# Editing a minibinder against an Ancylobacter mangrovi GAF domain-containing protein

Target sequence: MKAAQDIGGRFDAVLSALLDGTAGSRTTLRIDLPEFGFHVNDVAGEARRPEEKSLRGETGIDQRAVETVKWLDRERRPLIQGDLSNTDVPAPQALIEIYGARAQMLAPIIVKDALQGWISVHYSKGARDWSAADTAALDEAVKSVQAIIAPYAGRL

Starting binder, 65 residues: DPEFSALIQMLIALLAKMARFRRRRRRRNRRSGAGRAAARRMRRQIEQLRREFMAALRRYLRRQQ

A model of the two together, with the target as the first chain:
Amino acid sequence: MKAAQDIGGRFDAVLSALLDGTAGSRTTLRIDLPEFGFHVNDVAGEARRPEEKSLRGETGIDQRAVETVKWLDRERRPLIQGDLSNTDVPAPQALIEIYGARAQMLAPIIVKDALQGWISVHYSKGARDWSAADTAALDEAVKSVQAIIAPYAGRL
Amino acid sequence: DPEFSALIQMLIALLAKMARFRRRRRRRNRRSGAGRAAARRMRRQIEQLRREFMAALRRYLRRQQ
Repeated sequence: MKAAQDIGGRFDAVLSALLDGTAGSRTTLRIDLPEFGFHVNDVAGEARRPEEKSLRGETGIDQRAVETVKWLDRERRPLIQGDLSNTDVPAPQALIEIYGARAQMLAPIIVKDALQGWISVHYSKGARDWSAADTAALDEAVKSVQAIIAPYAGRL
Repeated sequence: DPEFSALIQMLIALLAKMARFRRRRRRRNRRSGAGRAAARRMRRQIEQLRREFMAALRRYLRRQQ
């Protein structure tokens, strides 16, 4: 209980910094860490602007079956999507229609050659030309999450 | 129940988008190339949302068993 609350709070802090650093609308972490009860179908961490709907507790989508996640698992590098209405790799329509995402970036979290999870940055105000500073902030968030989970990686 | 609430939100979004599509079709020149392309795009978006809803519903129902 205390360890799961602590690690979740650390995830939220990383995502809050990422939200601010990108001026995004929502940031999330999805990760399989069974020891802490985290499964990718629910967010393990979230930060969002006050006007944005939360994804926390929304477990109805099989996330690993989503085309963007399959792309991450295949390509093992960040997916940068400036306009979700016009992309070769479709995002879930519910993400657009219910949660308001118009642009996004995803970055994989790789542990022992497995796609263990990923970080998402959503932008709801329109198409977004993601800058080098934005992708650098995402990379730093990945490194922070990797550092947080490193003590537990041997048990995965 | 958060999963059930999510299903209801998806259904509401689906129905709202279908209603919006029907209203737009009545008001636009359906014979123009741009109008036809927009209609096809919107139909695909509706169909994708319906599939997502049905998949989520099937997952929810399996978990109730």

The site combines a helical stretch of the target (Q93, A94, E97, I98, Y99) with loops that include E58 to D62 and P90 to P92. It offers hydrophobic side chains, acidic groups and backbone available for hydrogen bonding. At the start, binder helix 1 meets target T59, E97 and I98, while helix 2 lies against target G60 and A91 to A94.

All structures and binding outcomes here are computed, and nothing has been measured. Each mutant is built from and compared with the incumbent, meaning the best design so far.

## 1. A56->V

Computed binding goes up with A56->V, on helix 2. The alanine rests against target G60, while valine lightly contacts both G60 and I61, so a slightly larger hydrophobic group may fit this loop better. Helix 1 contacts change too: binder P2 meets target T59, E3 meets target G60 and Q9 hydrogen-bonds to target E58, while M10 eases off target I98. The gain may therefore be partly indirect. V56 is carried forward.

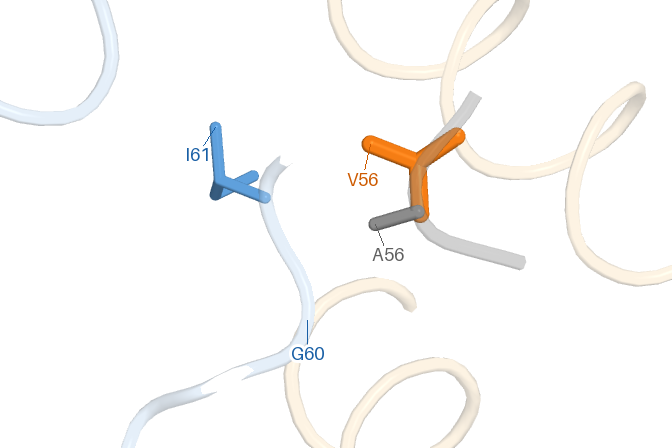
A56->V beside target G60 and I61, with the old side chain gray, the new one orange and target residues blue. Here and below, any dashes link polar atoms that lie close in one sampled model; the text counts only contacts that most of the models share.

## 2. E52->R

E52->R comes out far behind in the prediction. This helix 2 glutamate lies against target P92 and Q93 and hydrogen-bonds to the backbone of Q93 and A94. A carboxylate can accept hydrogen bonds from backbone NH groups, which arginine's side chain cannot. That is a plausible cause, although the mutant cannot be placed reliably on the target.

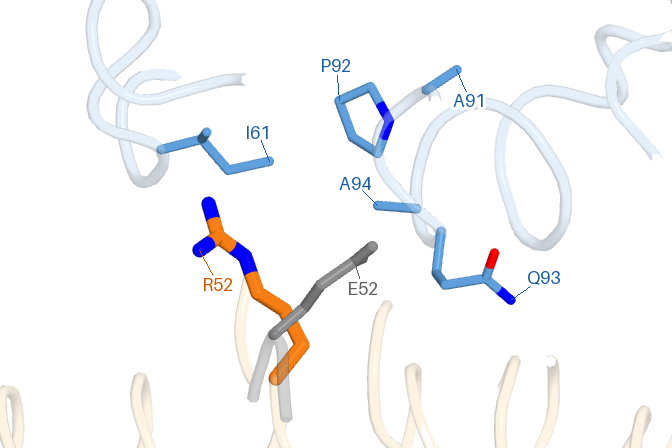
E52->R with target I61 and A91 to A94.

## 3. Q9->V

With Q9->V, on helix 1, computed binding goes down. Valine has no polar group to reproduce the glutamine's hydrogen bond to target E58. The mutant's placement is too uncertain to say what it contacts instead.

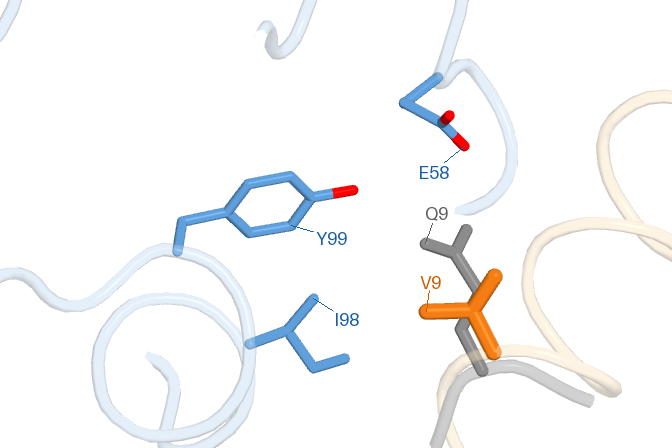
Q9->V near target E58, I98 and Y99.

## 4. L49->I

L49->I sends computed binding sharply down. In the incumbent, this helix 2 leucine nestles against target Q93, A94 and E97. Isoleucine is the same size but branches closer to the backbone, which may spoil the fit or make the helix less favorable. There is no trustworthy bound structure to distinguish these explanations.

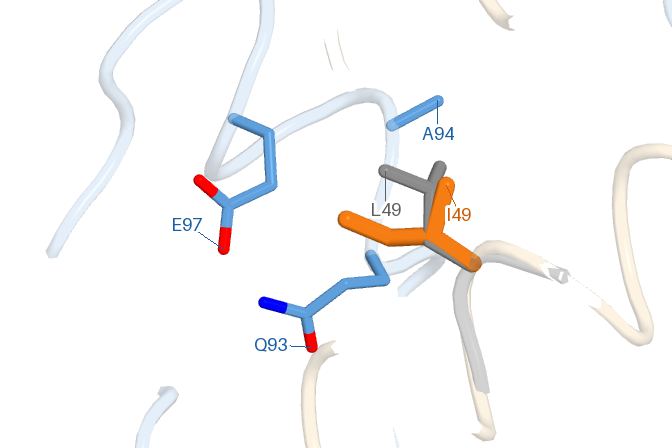
L49->I laid onto the earlier design's pose, with target Q93, A94 and E97.

## 5. Q9->L

The Q9->L mutant falls behind in the prediction. Leucine only grazes target E58, I98 and Y99, so it appears to give up the hydrogen bond to E58 for very little hydrophobic contact.

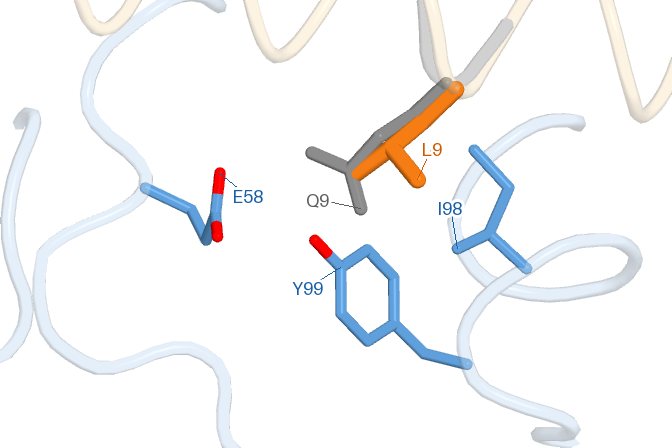
Q9->L alongside target E58, I98 and Y99.

## 6. Q9->I

Computed binding also goes down for Q9->I. Isoleucine does settle against target I98, but apparently that is not enough. Valine, leucine and isoleucine all lose to glutamine, suggesting that a polar tip matters more here than extra hydrophobic surface. Q9 stays.

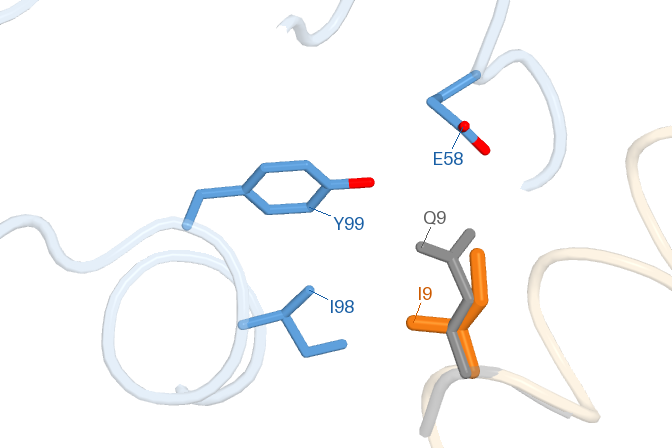
Q9->I with target E58, I98 and Y99.

## 7. M10->F and R20->Y

Together, M10->F and R20->Y finish far behind in the prediction. Both sit on helix 1, where M10 brushes target I61, A94 and I98 and R20 forms a salt bridge with target E97. Tyrosine removes that charge pairing, and a rigid ring may not fit where flexible methionine does. The mutant's binding mode is unresolved, and neither edit can be blamed alone.

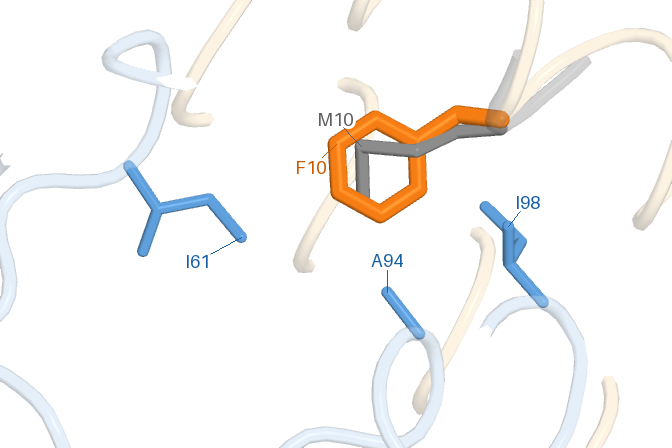
The M10->F edit beside target I61, A94 and I98.

## 8. L49->I and E52->D

Pairing L49->I with E52->D takes computed binding far down, leaving no dependable picture of the complex. Aspartate keeps the charge but is shorter, so it may miss the backbone of target Q93 and A94. However, L49->I already causes a large drop alone, so this mutant says little about aspartate itself.

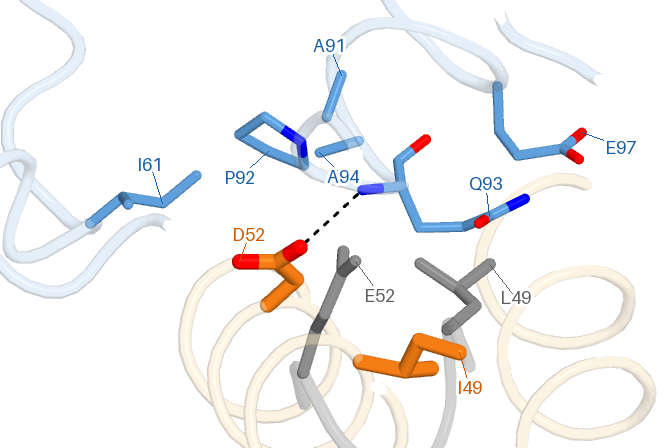
L49->I and E52->D with target I61, A91 to A94 and E97.

## 9. A13->G and Q45->D

The prediction puts A13->G with Q45->D far behind. On helix 1, A13 makes light contact with target E97 and I98, while Q45 on helix 2 leans on target Q93. Both replacements are shorter and less favorable in a helix, and aspartate adds negative charge near an acidic part of the target. These remain possibilities, since the edits come together and the new contacts are uncertain.

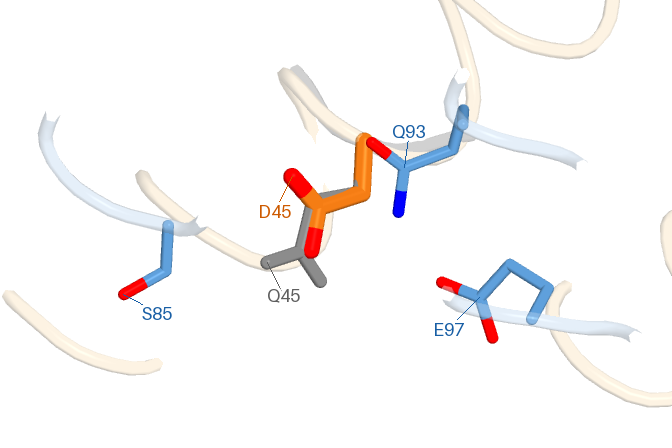
Q45->D laid onto the earlier design's pose, with target S85, Q93 and E97.

## 10. Q48->S and E52->H

Computed binding drops steeply with Q48->S and E52->H. Binder Q48, a helical turn from E52, hydrogen-bonds to the backbone of target A91 and rests against Q93. Serine is probably too short for that job, and histidine is a poor substitute for a carboxylate. The pair may undo the grip on the target backbone, though no reliable placement emerges and their effects cannot be separated.

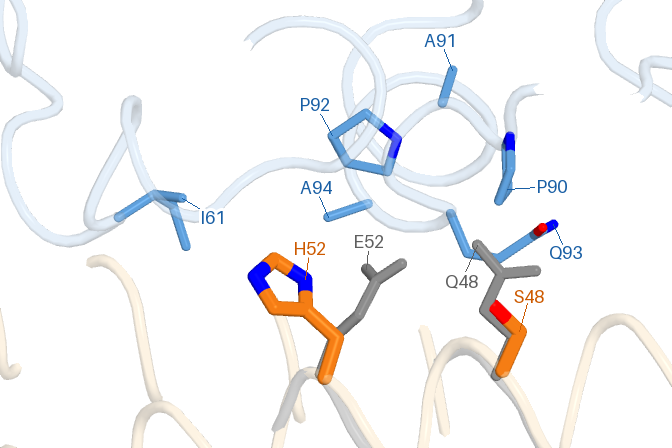
Q48->S and E52->H laid onto the earlier design's pose, with target I61 and P90 to A94.

## 11. A6->F

A6->F comes out far ahead in the prediction. This helix 1 alanine scarcely reaches target G60 and I61, whereas phenylalanine presses against target E58, I61 and I98. The ring likely fills spare room between the target's loop and helix, covering hydrophobic surface on both.

Binder Q9 and M10 also gain contact with target I98, and V56 with target G60. Binder P2 loses its packing against target T59, binder R59 its packing against target D62, and Q9 its hydrogen bond to target E58. That particular bond is evidently dispensable in this arrangement. The incumbent now carries F6 and V56.

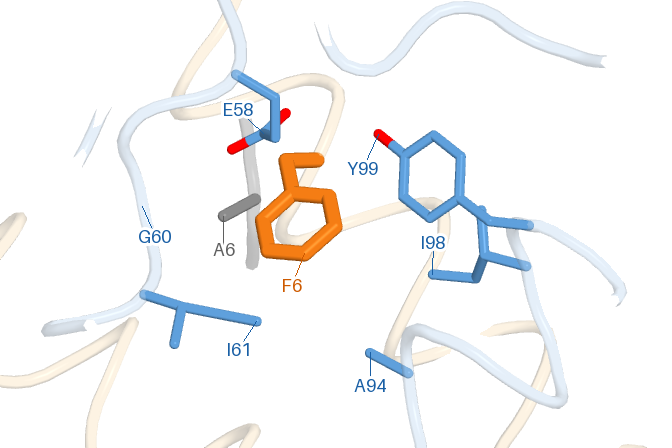
A6->F among target E58, G60, I61, A94, I98 and Y99.

## 12. E52->F

With E52->F, computed binding goes down heavily. The ring finds target G60, I61, A94 and Y99, but the glutamate's backbone hydrogen bonds disappear and the binder shifts. Binder F6 trades target I61 for K53, and Q9 and K17 lose their packing against target I98 and E97, respectively. New contacts, including a hydrogen bond from Q48 to the backbone of target Q93, do not appear to compensate.

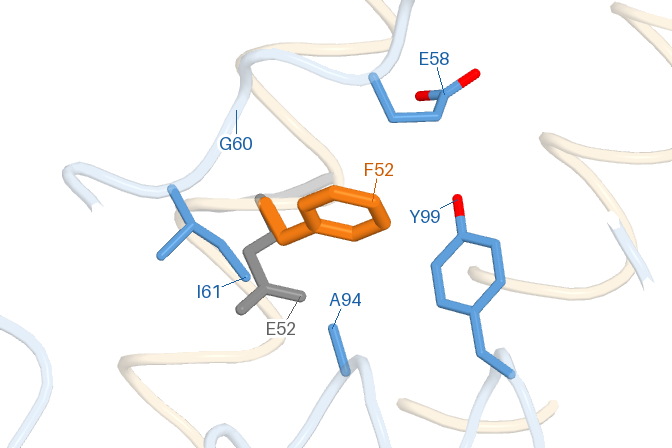
E52->F with the old binder laid onto the new pose, showing target E58, G60, I61, A94 and Y99.

## 13. E52->Y

E52->Y likewise ends up far behind in the prediction. Tyrosine contacts target I61, A94 and Y99 and hydrogen-bonds to Y99, but the binder shifts again and F6 loses target E58 and I61. Every single replacement tried at binder position 52 fares badly, which points to glutamate's particular bonds with the target backbone as the valuable feature.

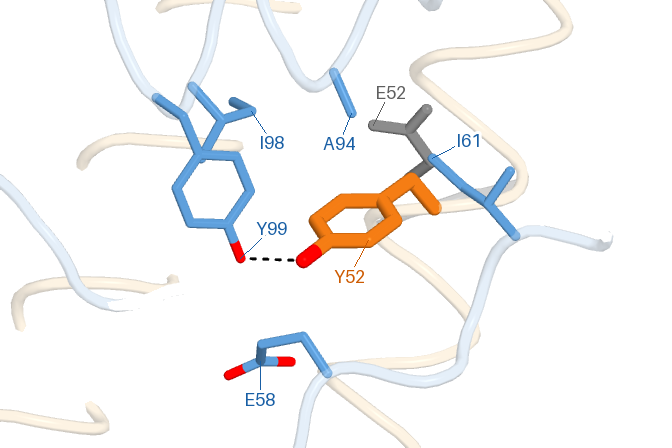
E52->Y with the old binder laid onto the new pose, showing target E58, I61, A94, I98 and Y99.

## 14. E3->G and Q45->E

Computed binding goes up when E3->G and Q45->E are combined. Glycine gives up a faint contact with target T59 near the start of helix 1. E45 keeps the glutamine's length and its contact with target Q93, but sits near the like charge of target E97. The contacts do not explain the gain, and neither edit is tested alone. Both join the incumbent.

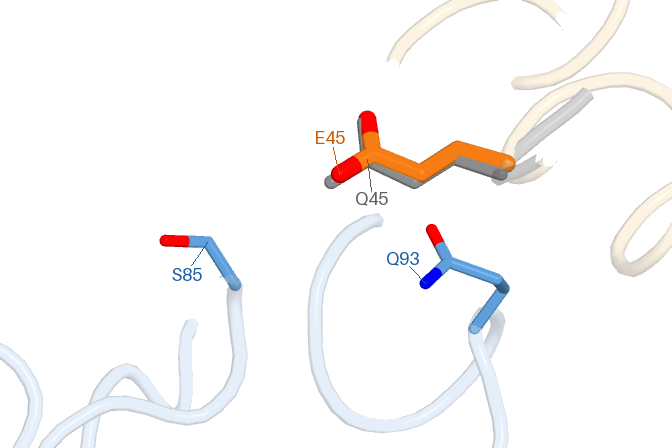
The Q45->E edit beside target S85 and Q93.

## 15. L15->K

L15->K leaves computed binding about level. Neither side chain at this helix 1 position makes lasting contact with the target, which fits the result. The incumbent keeps L15.

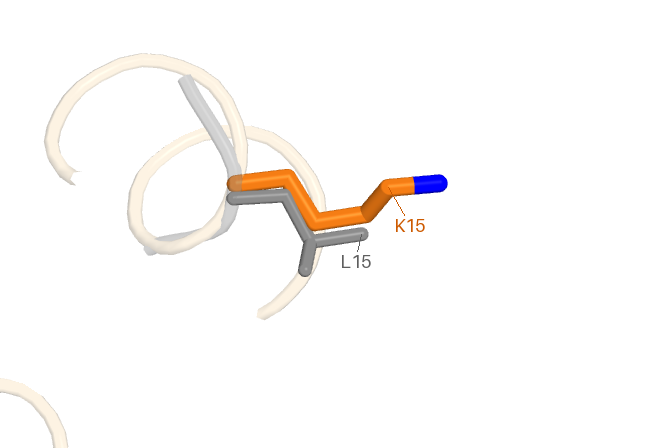
L15->K, with no target residue close enough to draw.

## 16. R22->E

R22->E roughly ties with the incumbent in the prediction. This helix 1 position stays off the interface before and after, probably explaining why even a charge reversal matters so little. The edit is not kept.

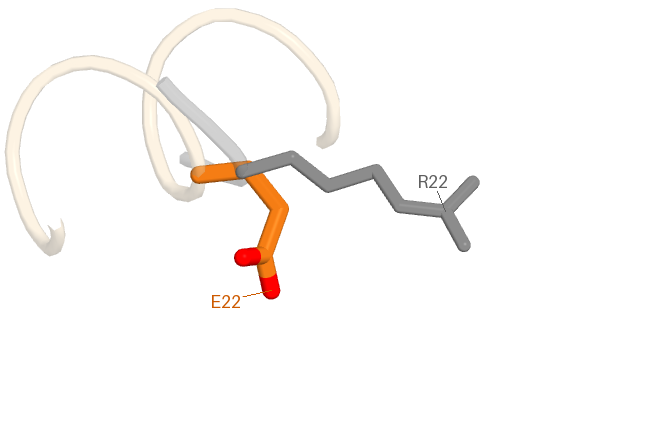
R22->E, with no target residue within drawing range.

## 17. K17->L and R26->Q

Computed binding hardly moves with K17->L and R26->Q, both on helix 1. Leucine still lies against target E97 but loses the lysine's salt bridge, while position 26 has no stable target contact either way. Binder L49 gains contact with target A94. The K17 salt bridge thus seems either minor or offset by other changes. Neither edit is adopted.

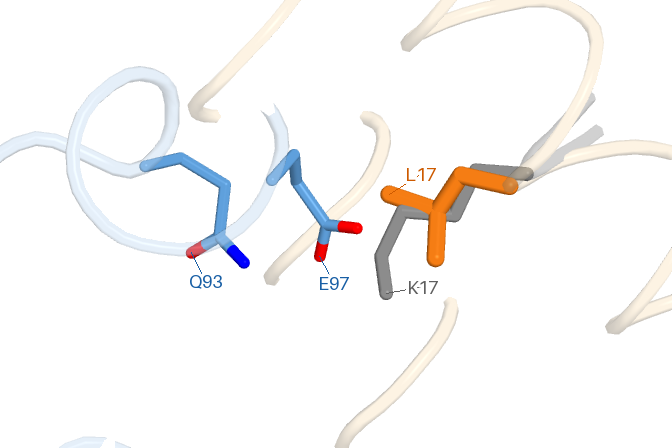
The K17->L edit near target Q93 and E97.

## The final design and what this target wants

The best design overall carries E3->G, A6->F, Q45->E and A56->V, and comes out far ahead of the start in the prediction, with a confidently modelled interface.

Final sequence: DPGFSFLIQMLIALLAKMARFRRRRRRRNRRSGAGRAAARRMRREIEQLRREFMAVLRRYLRRQQ

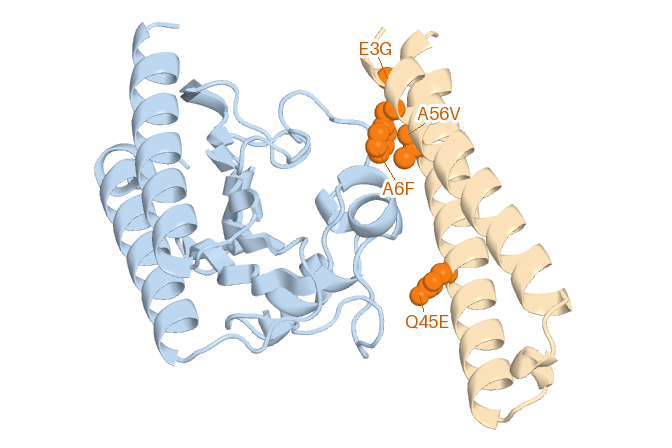
The whole final complex, with the target pale blue, the binder pale orange and side chains that differ from the start as orange spheres.

On helix 1, the predictions favor a large hydrophobic ring at position 6, spanning target E58, I61 and I98. They prefer glutamine at 9 to the aliphatic alternatives tried; in the final model it hydrogen-bonds to target K53 and joins M10 against target I98. Binder K17 and R20 pair with target E97, although the charge at 17 appears replaceable.

On helix 2, they favor glutamate at 52 for the backbone of target Q93 and A94, leucine at 49 against target Q93, and valine at 56 against target G60 and I61. Binder E45 also rests on target Q93, Q48 bonds to the backbone of target A91, and binder R59 to that of target T59 and G60, but their individual contributions are untested.

The predictions argue against basic or aromatic residues at binder position 52, isoleucine at 49 and aliphatic residues at 9. Added hydrophobic bulk helps where an alanine faces the target at 6 and 56, but the side chains that hydrogen-bond to the target are best preserved.